A binder to this site must cover exposed nonpolar side chains while also satisfying the polar groups scattered among them. The target is a DNA-directed DNA polymerase from Candidatus Woykebacteria, possibly a single domain of it. Its helices and an adjoining loop present phenylalanines and leucines beside a threonine hydroxyl, accessible backbone and several basic residues, and any polar group buried there needs a partner to replace the water it loses.

Target sequence: MIYLIHGQNQVDSRRFLSKLKSNYQNIESISGKHLTGDELKRTLPKFSHSLFGDKSALLIEGFKGEWPIIPTKLPEGLDIILWAEDKVELGKVEVKNFLFHRITKATVFKLADAILFKREKEALMLAAELISTKEPNEKIIGALGRGFYLVYCAKEDTLTGSQLATFAQKKITDQSKLWSKIGLKKALIYLLWSDVALKEGAKANLVFTSFVSRVAVT

The binder is a nanobody of 120 residues, numbered sequentially along the chain and not by an antibody convention.

Starting sequence: QVQLQESGGGSVQAGGSLRLSCVASGSTSSIDAMDWYRQAPGKQRELVAGINRGGITVYGDFVKGRFTISRDNAKNTVYLQMDSLKPEDTAVYYCAAQELIDMYGANFYWGHGTQVTVSS

All structures and effects described here come from computational prediction, and none has been confirmed by experiment.

In the starting complex, binder residues Asp35, Tyr37 and Gln98 form hydrogen bonds with target Thr166, while Asn52, Ile56 and Val58 of CDR2 gather around target Phe167. CDR3 lies along target Leu164 and Ala165 and reaches across to Phe109. Each variant carries one mutation and is compared with its parent, the best design up to that point.

When it comes to A106V, predicted binding to the target gets worse. Ala106 in the binder's CDR3 rests against target Ala165, and with valine there the complex has no reliable predicted arrangement. Two extra methyl groups branching close to the backbone may be more than this close approach allows.

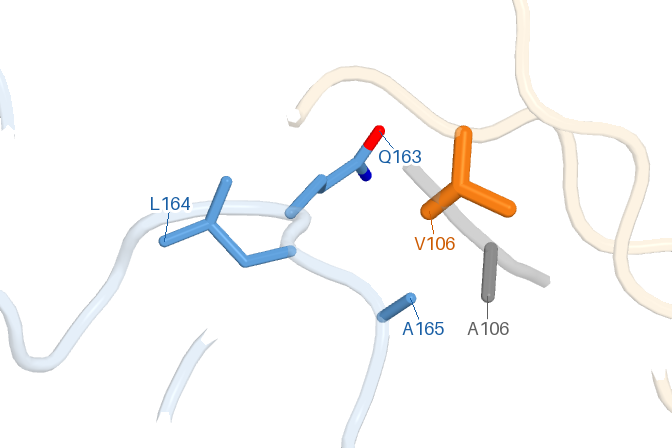
A106V beside target Gln163, Leu164 and Ala165, with the old side chain in gray, the new one in orange and target residues in blue. Here and below, any dashes link polar atoms that lie close in one sampled model; the text counts only contacts that most of the models share.

With Y59I, the binder is predicted to grip the target less well. Tyr59 in CDR2 only grazes target Lys170, yet the isoleucine variant cannot be placed with confidence. So marginal a contact does not explain the loss.

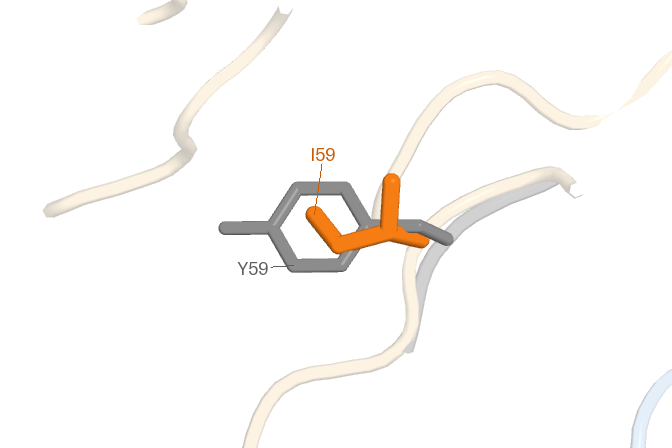
Y59I laid onto the parent's pose, with no target residue near enough to be drawn.

Y104N in the binder is expected to lower affinity for the target. Tyr104 in CDR3 nestles among target Phe109, Arg146, Leu150 and Ile172, and its backbone forms a hydrogen bond with that of Ala165. The variant has no well-defined binding mode, plausibly because a short polar amide cannot cover the surface that the ring does.

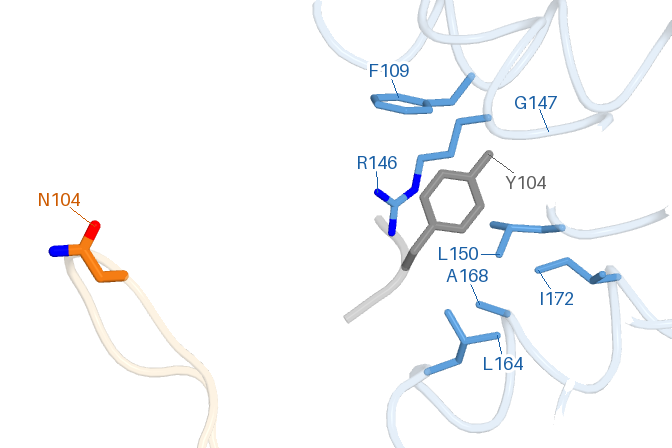
Y104N on the parent's pose, among target residues including Phe109, Arg146, Leu150 and Ile172.

According to the structural model, Y104S decreases binding to the target. Serine offers a hydroxyl but no ring to reach target Phe109, Leu150 and Ile172, and again no dependable complex emerges. Both small replacements could in principle keep the backbone hydrogen bond, which suggests that the side chain itself matters.

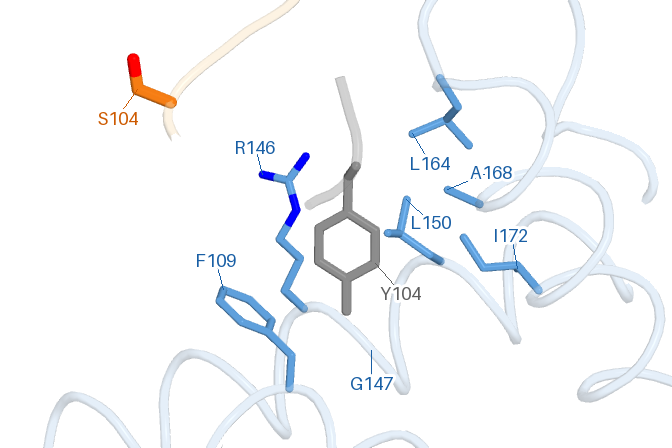
Y104S on the parent's pose, with target Phe109, Arg146, Leu150, Ile172 and their neighbors.

Predicted affinity for I56L is essentially unaltered. Isoleucine and leucine at this CDR2 position both lie against target Phe167, so the contact seems indifferent to where the chain branches. The parent keeps Ile56.

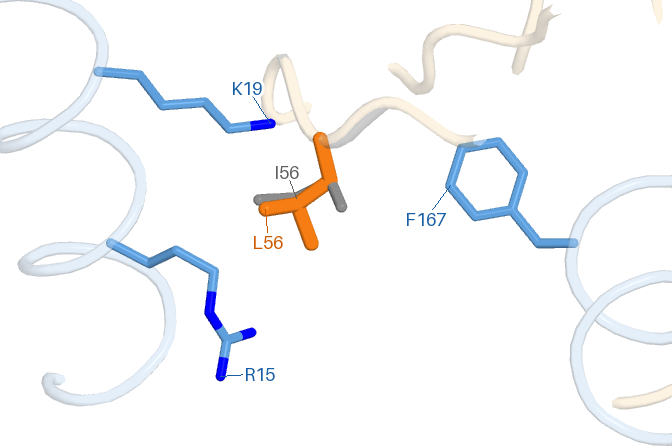
I56L with the parent laid onto the new pose, near target Arg15, Lys19 and Phe167.

When F108E is introduced into the parent, modelled binding is weakened. Binder Phe108 covers target Leu164 and Ala165, whereas the glutamate variant finds no convincing position on the target. A carboxylate is costly to strip of water, and these nonpolar side chains probably offer nothing in return.

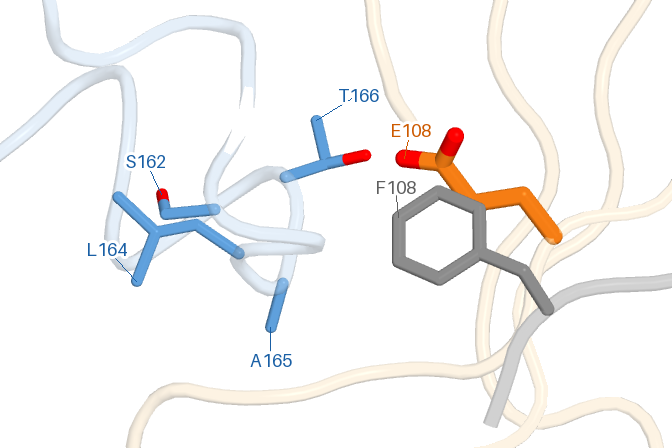
F108E beside target Ser162, Leu164, Ala165 and Thr166.

In the case of G50L, computed binding gets worse. Gly50 in CDR2 makes only glancing contact with target Phe167, and leucine leaves the geometry of the complex uncertain. The space beside a glycine need not be a cavity waiting to be filled, and a bulky group here may crowd target Thr166 and Phe167.

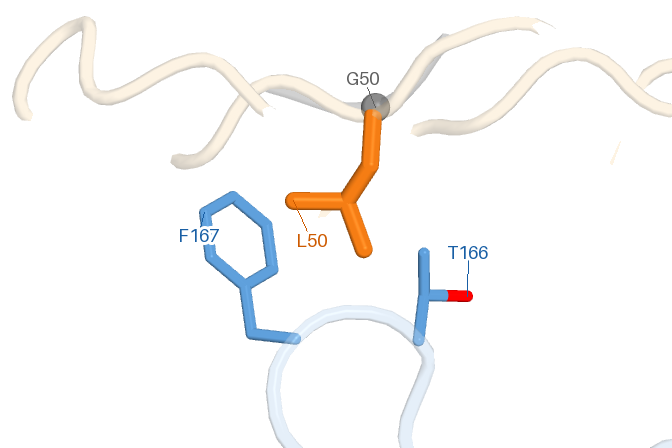
G50L laid onto the parent's pose, next to target Thr166 and Phe167.

With G105A, the binder is expected to hold the target about as well as before. Binder Gly105 brushes target Gln163 and Ala165. Alanine brushes Leu164 as well and the binder shifts on the target, but the contacts remain light and the mutation is not retained.

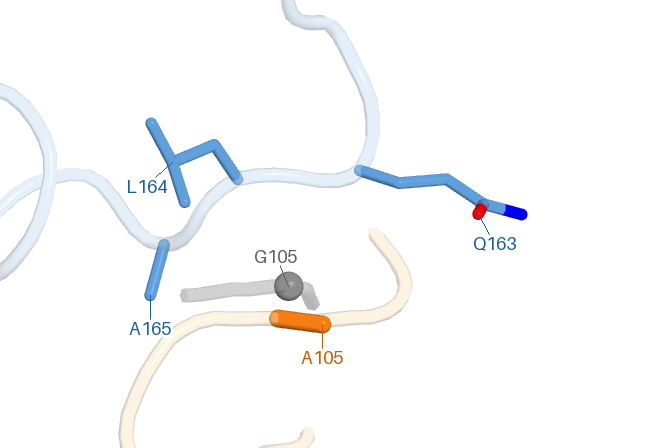
G105A with the parent laid onto the new pose, alongside target Gln163, Leu164 and Ala165.

M103P is expected to raise affinity for the target, and this variant becomes the parent. Proline keeps the contact that methionine makes with target Phe109. Next to it, binder Asp102 gains a salt bridge to target Arg146, while binder Ile56 loses its contact with Phe167. Proline restricts backbone rotation and may hold CDR3 in a shape that brings the charges together.

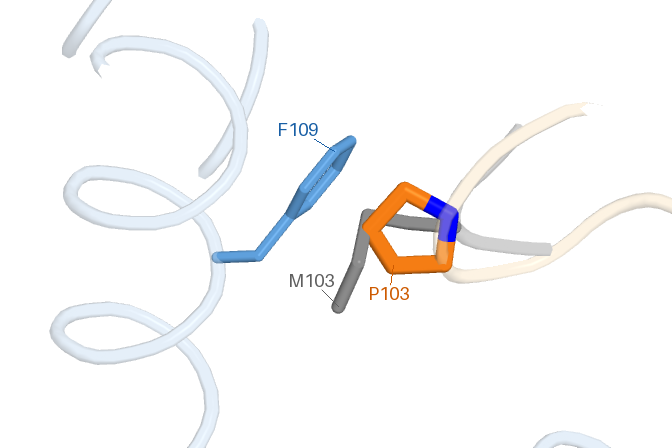
M103P against target Phe109.

In the model, D102E sharply decreases binding. Binder Asp102 supplies the new salt bridge to target Arg146, and glutamate yields no trustworthy complex despite carrying the same charge. The added methylene may misplace the carboxylate or disturb the shape of the loop.

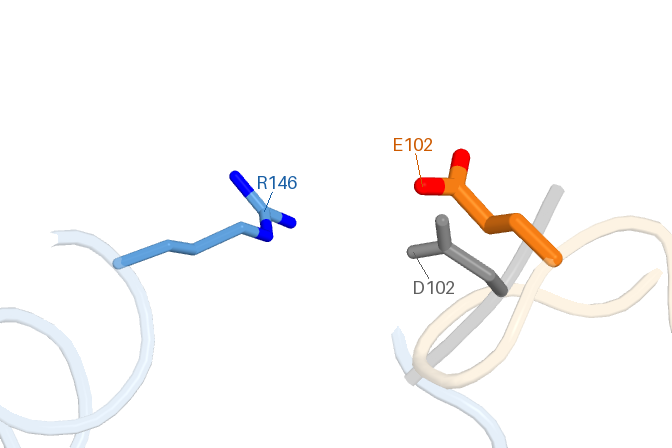
D102E beside target Arg146.

Predicted affinity for A106V, now made in the Pro103 parent, is severely compromised. Here binder Ala106 both touches target Ala165 and shares a backbone hydrogen bond with Gln163. Valine again gives no reliable arrangement, consistent with two chains running too close to admit a branched side chain.

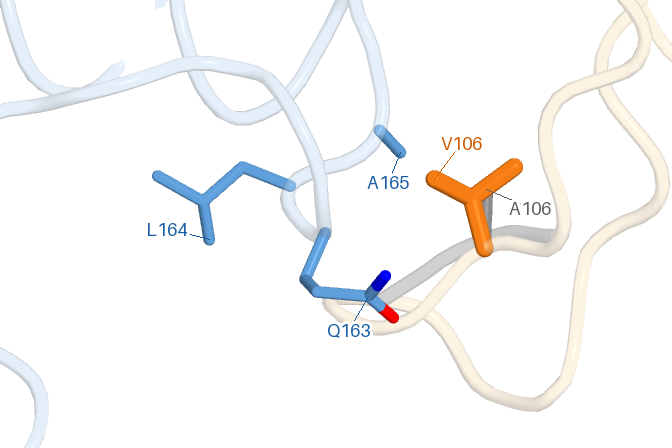
A106V laid onto the pose of the Pro103 parent, with target Gln163, Leu164 and Ala165.

When Y104F is introduced, predicted binding is weakened. Phenylalanine preserves the ring that sits among target Phe109, Arg146, Leu150 and Ile172, yet the binder can no longer be placed securely. The parent shows no hydrogen bond from the tyrosine hydroxyl to the target, so the contacts leave this loss unexplained. Taken with the serine and asparagine variants, it suggests that neither a ring nor a polar group is sufficient alone.

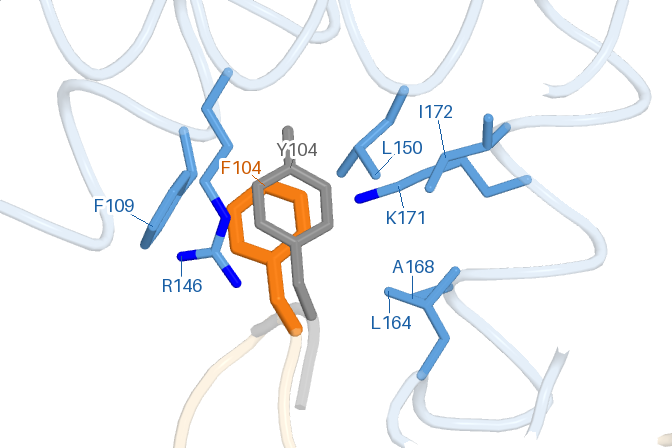
Y104F on the parent's pose, among target residues including Phe109, Arg146, Leu150, Lys171 and Ile172.

As for N52L, modelled binding gets much worse. Asn52 in CDR2 lies against target Phe167, and the leucine variant has no clear binding mode. Although leucine might seem the natural partner for a phenyl ring, the flat, compact amide may fit better or help to shape its own loop.

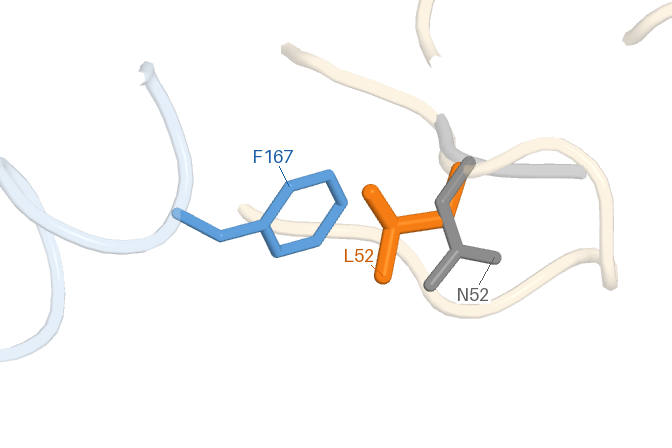
N52L laid onto the parent's pose, beside target Phe167.

With L100N, the binder's predicted grip is about the same. Either residue at this CDR3 position only skims target Ala165, which may be why the change in polarity is tolerated. Binder Ile56 regains its contact with target Phe167 without evident benefit, and the parent keeps Leu100.

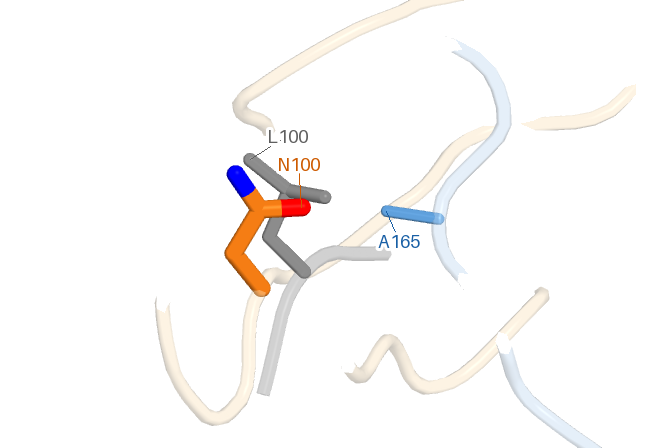
L100N near target Ala165.

Q98E in the binder is expected to raise affinity, and it joins Pro103 in the parent. Like glutamine, glutamate lies against target Thr166 and forms hydrogen bonds with both its backbone and its side chain, although the contact with Ala165 lapses. A carboxylate is a stronger acceptor than an amide of nearly the same shape, so the gain may come from stronger bonds to the same partner.

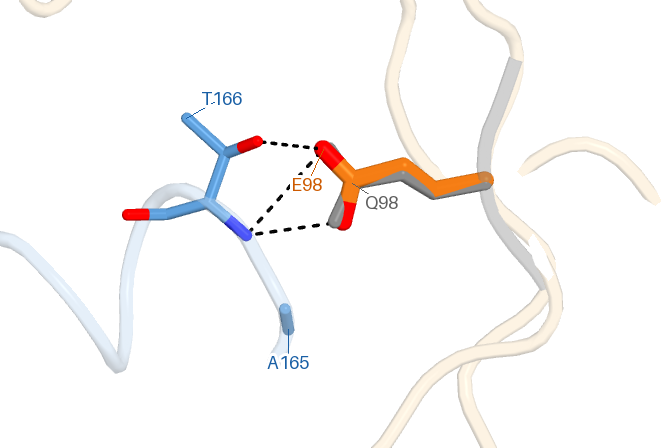
Q98E with the parent laid onto the new pose, beside target Ala165 and Thr166.

The model indicates that D35Q decreases binding. Asp35 in CDR1 sits against target Thr166 and forms a hydrogen bond with it, whereas glutamine scarcely meets that residue. Binder Glu98 also trades its packing against Thr166 for contact with Ala165. The longer, neutral side chain appears to upset the close polar fit around the threonine.

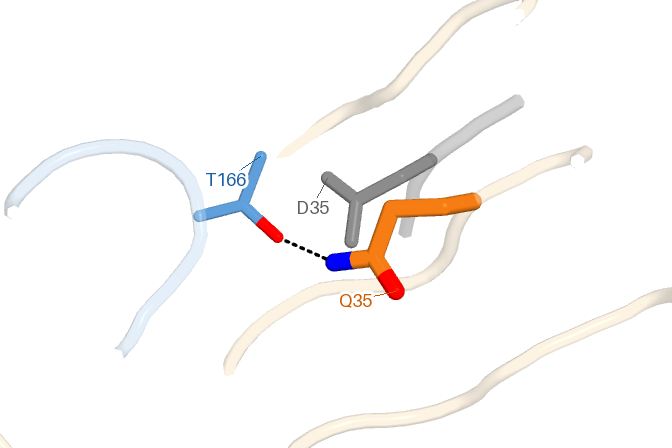
D35Q next to target Thr166.

Computed affinity for V58L is improved, and the mutation is kept. In the parent, Val58 of CDR2 rests only on target Phe167, while leucine also reaches Thr166 and Lys170. One more carbon probably lets it cover more of the helix surface, including the nonpolar parts of threonine and lysine.

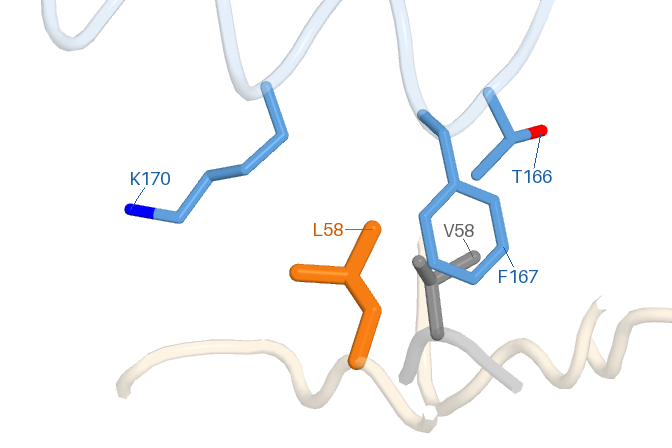
V58L against target Thr166, Phe167 and Lys170.

The best design combines V58L, Q98E and M103P. It is predicted to bind far better than the starting nanobody, although its interface is modelled with only moderate confidence.

Final sequence: QVQLQESGGGSVQAGGSLRLSCVASGSTSSIDAMDWYRQAPGKQRELVAGINRGGITLYGDFVKGRFTISRDNAKNTVYLQMDSLKPEDTAVYYCAAEELIDPYGANFYWGHGTQVTVSS

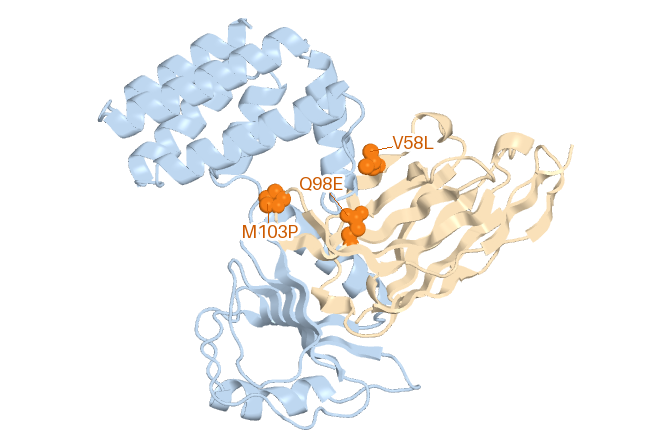
The whole final complex, with the target in pale blue, the binder in pale orange and the side chains that differ from the start as orange spheres.

The predictions favor a binder that surrounds target Thr166 with hydrogen-bonding partners, namely Asp35, Tyr37 and Glu98, and flanks it with the nonpolar Leu47 and Leu58. The adjacent target Phe167 is best met by the compact Ala33 and Asn52 together with Leu58, which extends to target Lys170. In CDR3, they favor Tyr104 among target Phe109, Arg146, Leu150 and Ile172, preceded by Pro103 against Phe109 and Asp102 paired with Arg146. The target loop from Gln163 to Ala165 suits a small residue at binder position 106 and a nonpolar ring at 108.

They disfavor added bulk at binder positions 50 and 106, leucine at 52, a carboxylate at 108 and longer side chains in place of Asp35 or Asp102. Tyr104 is best left alone, as is Tyr59 despite its slight contact. Positions 56, 100 and 105 accept the substitutions tried with little predicted effect, whereas at the closely fitted positions even one methylene or hydroxyl can change the expected affinity.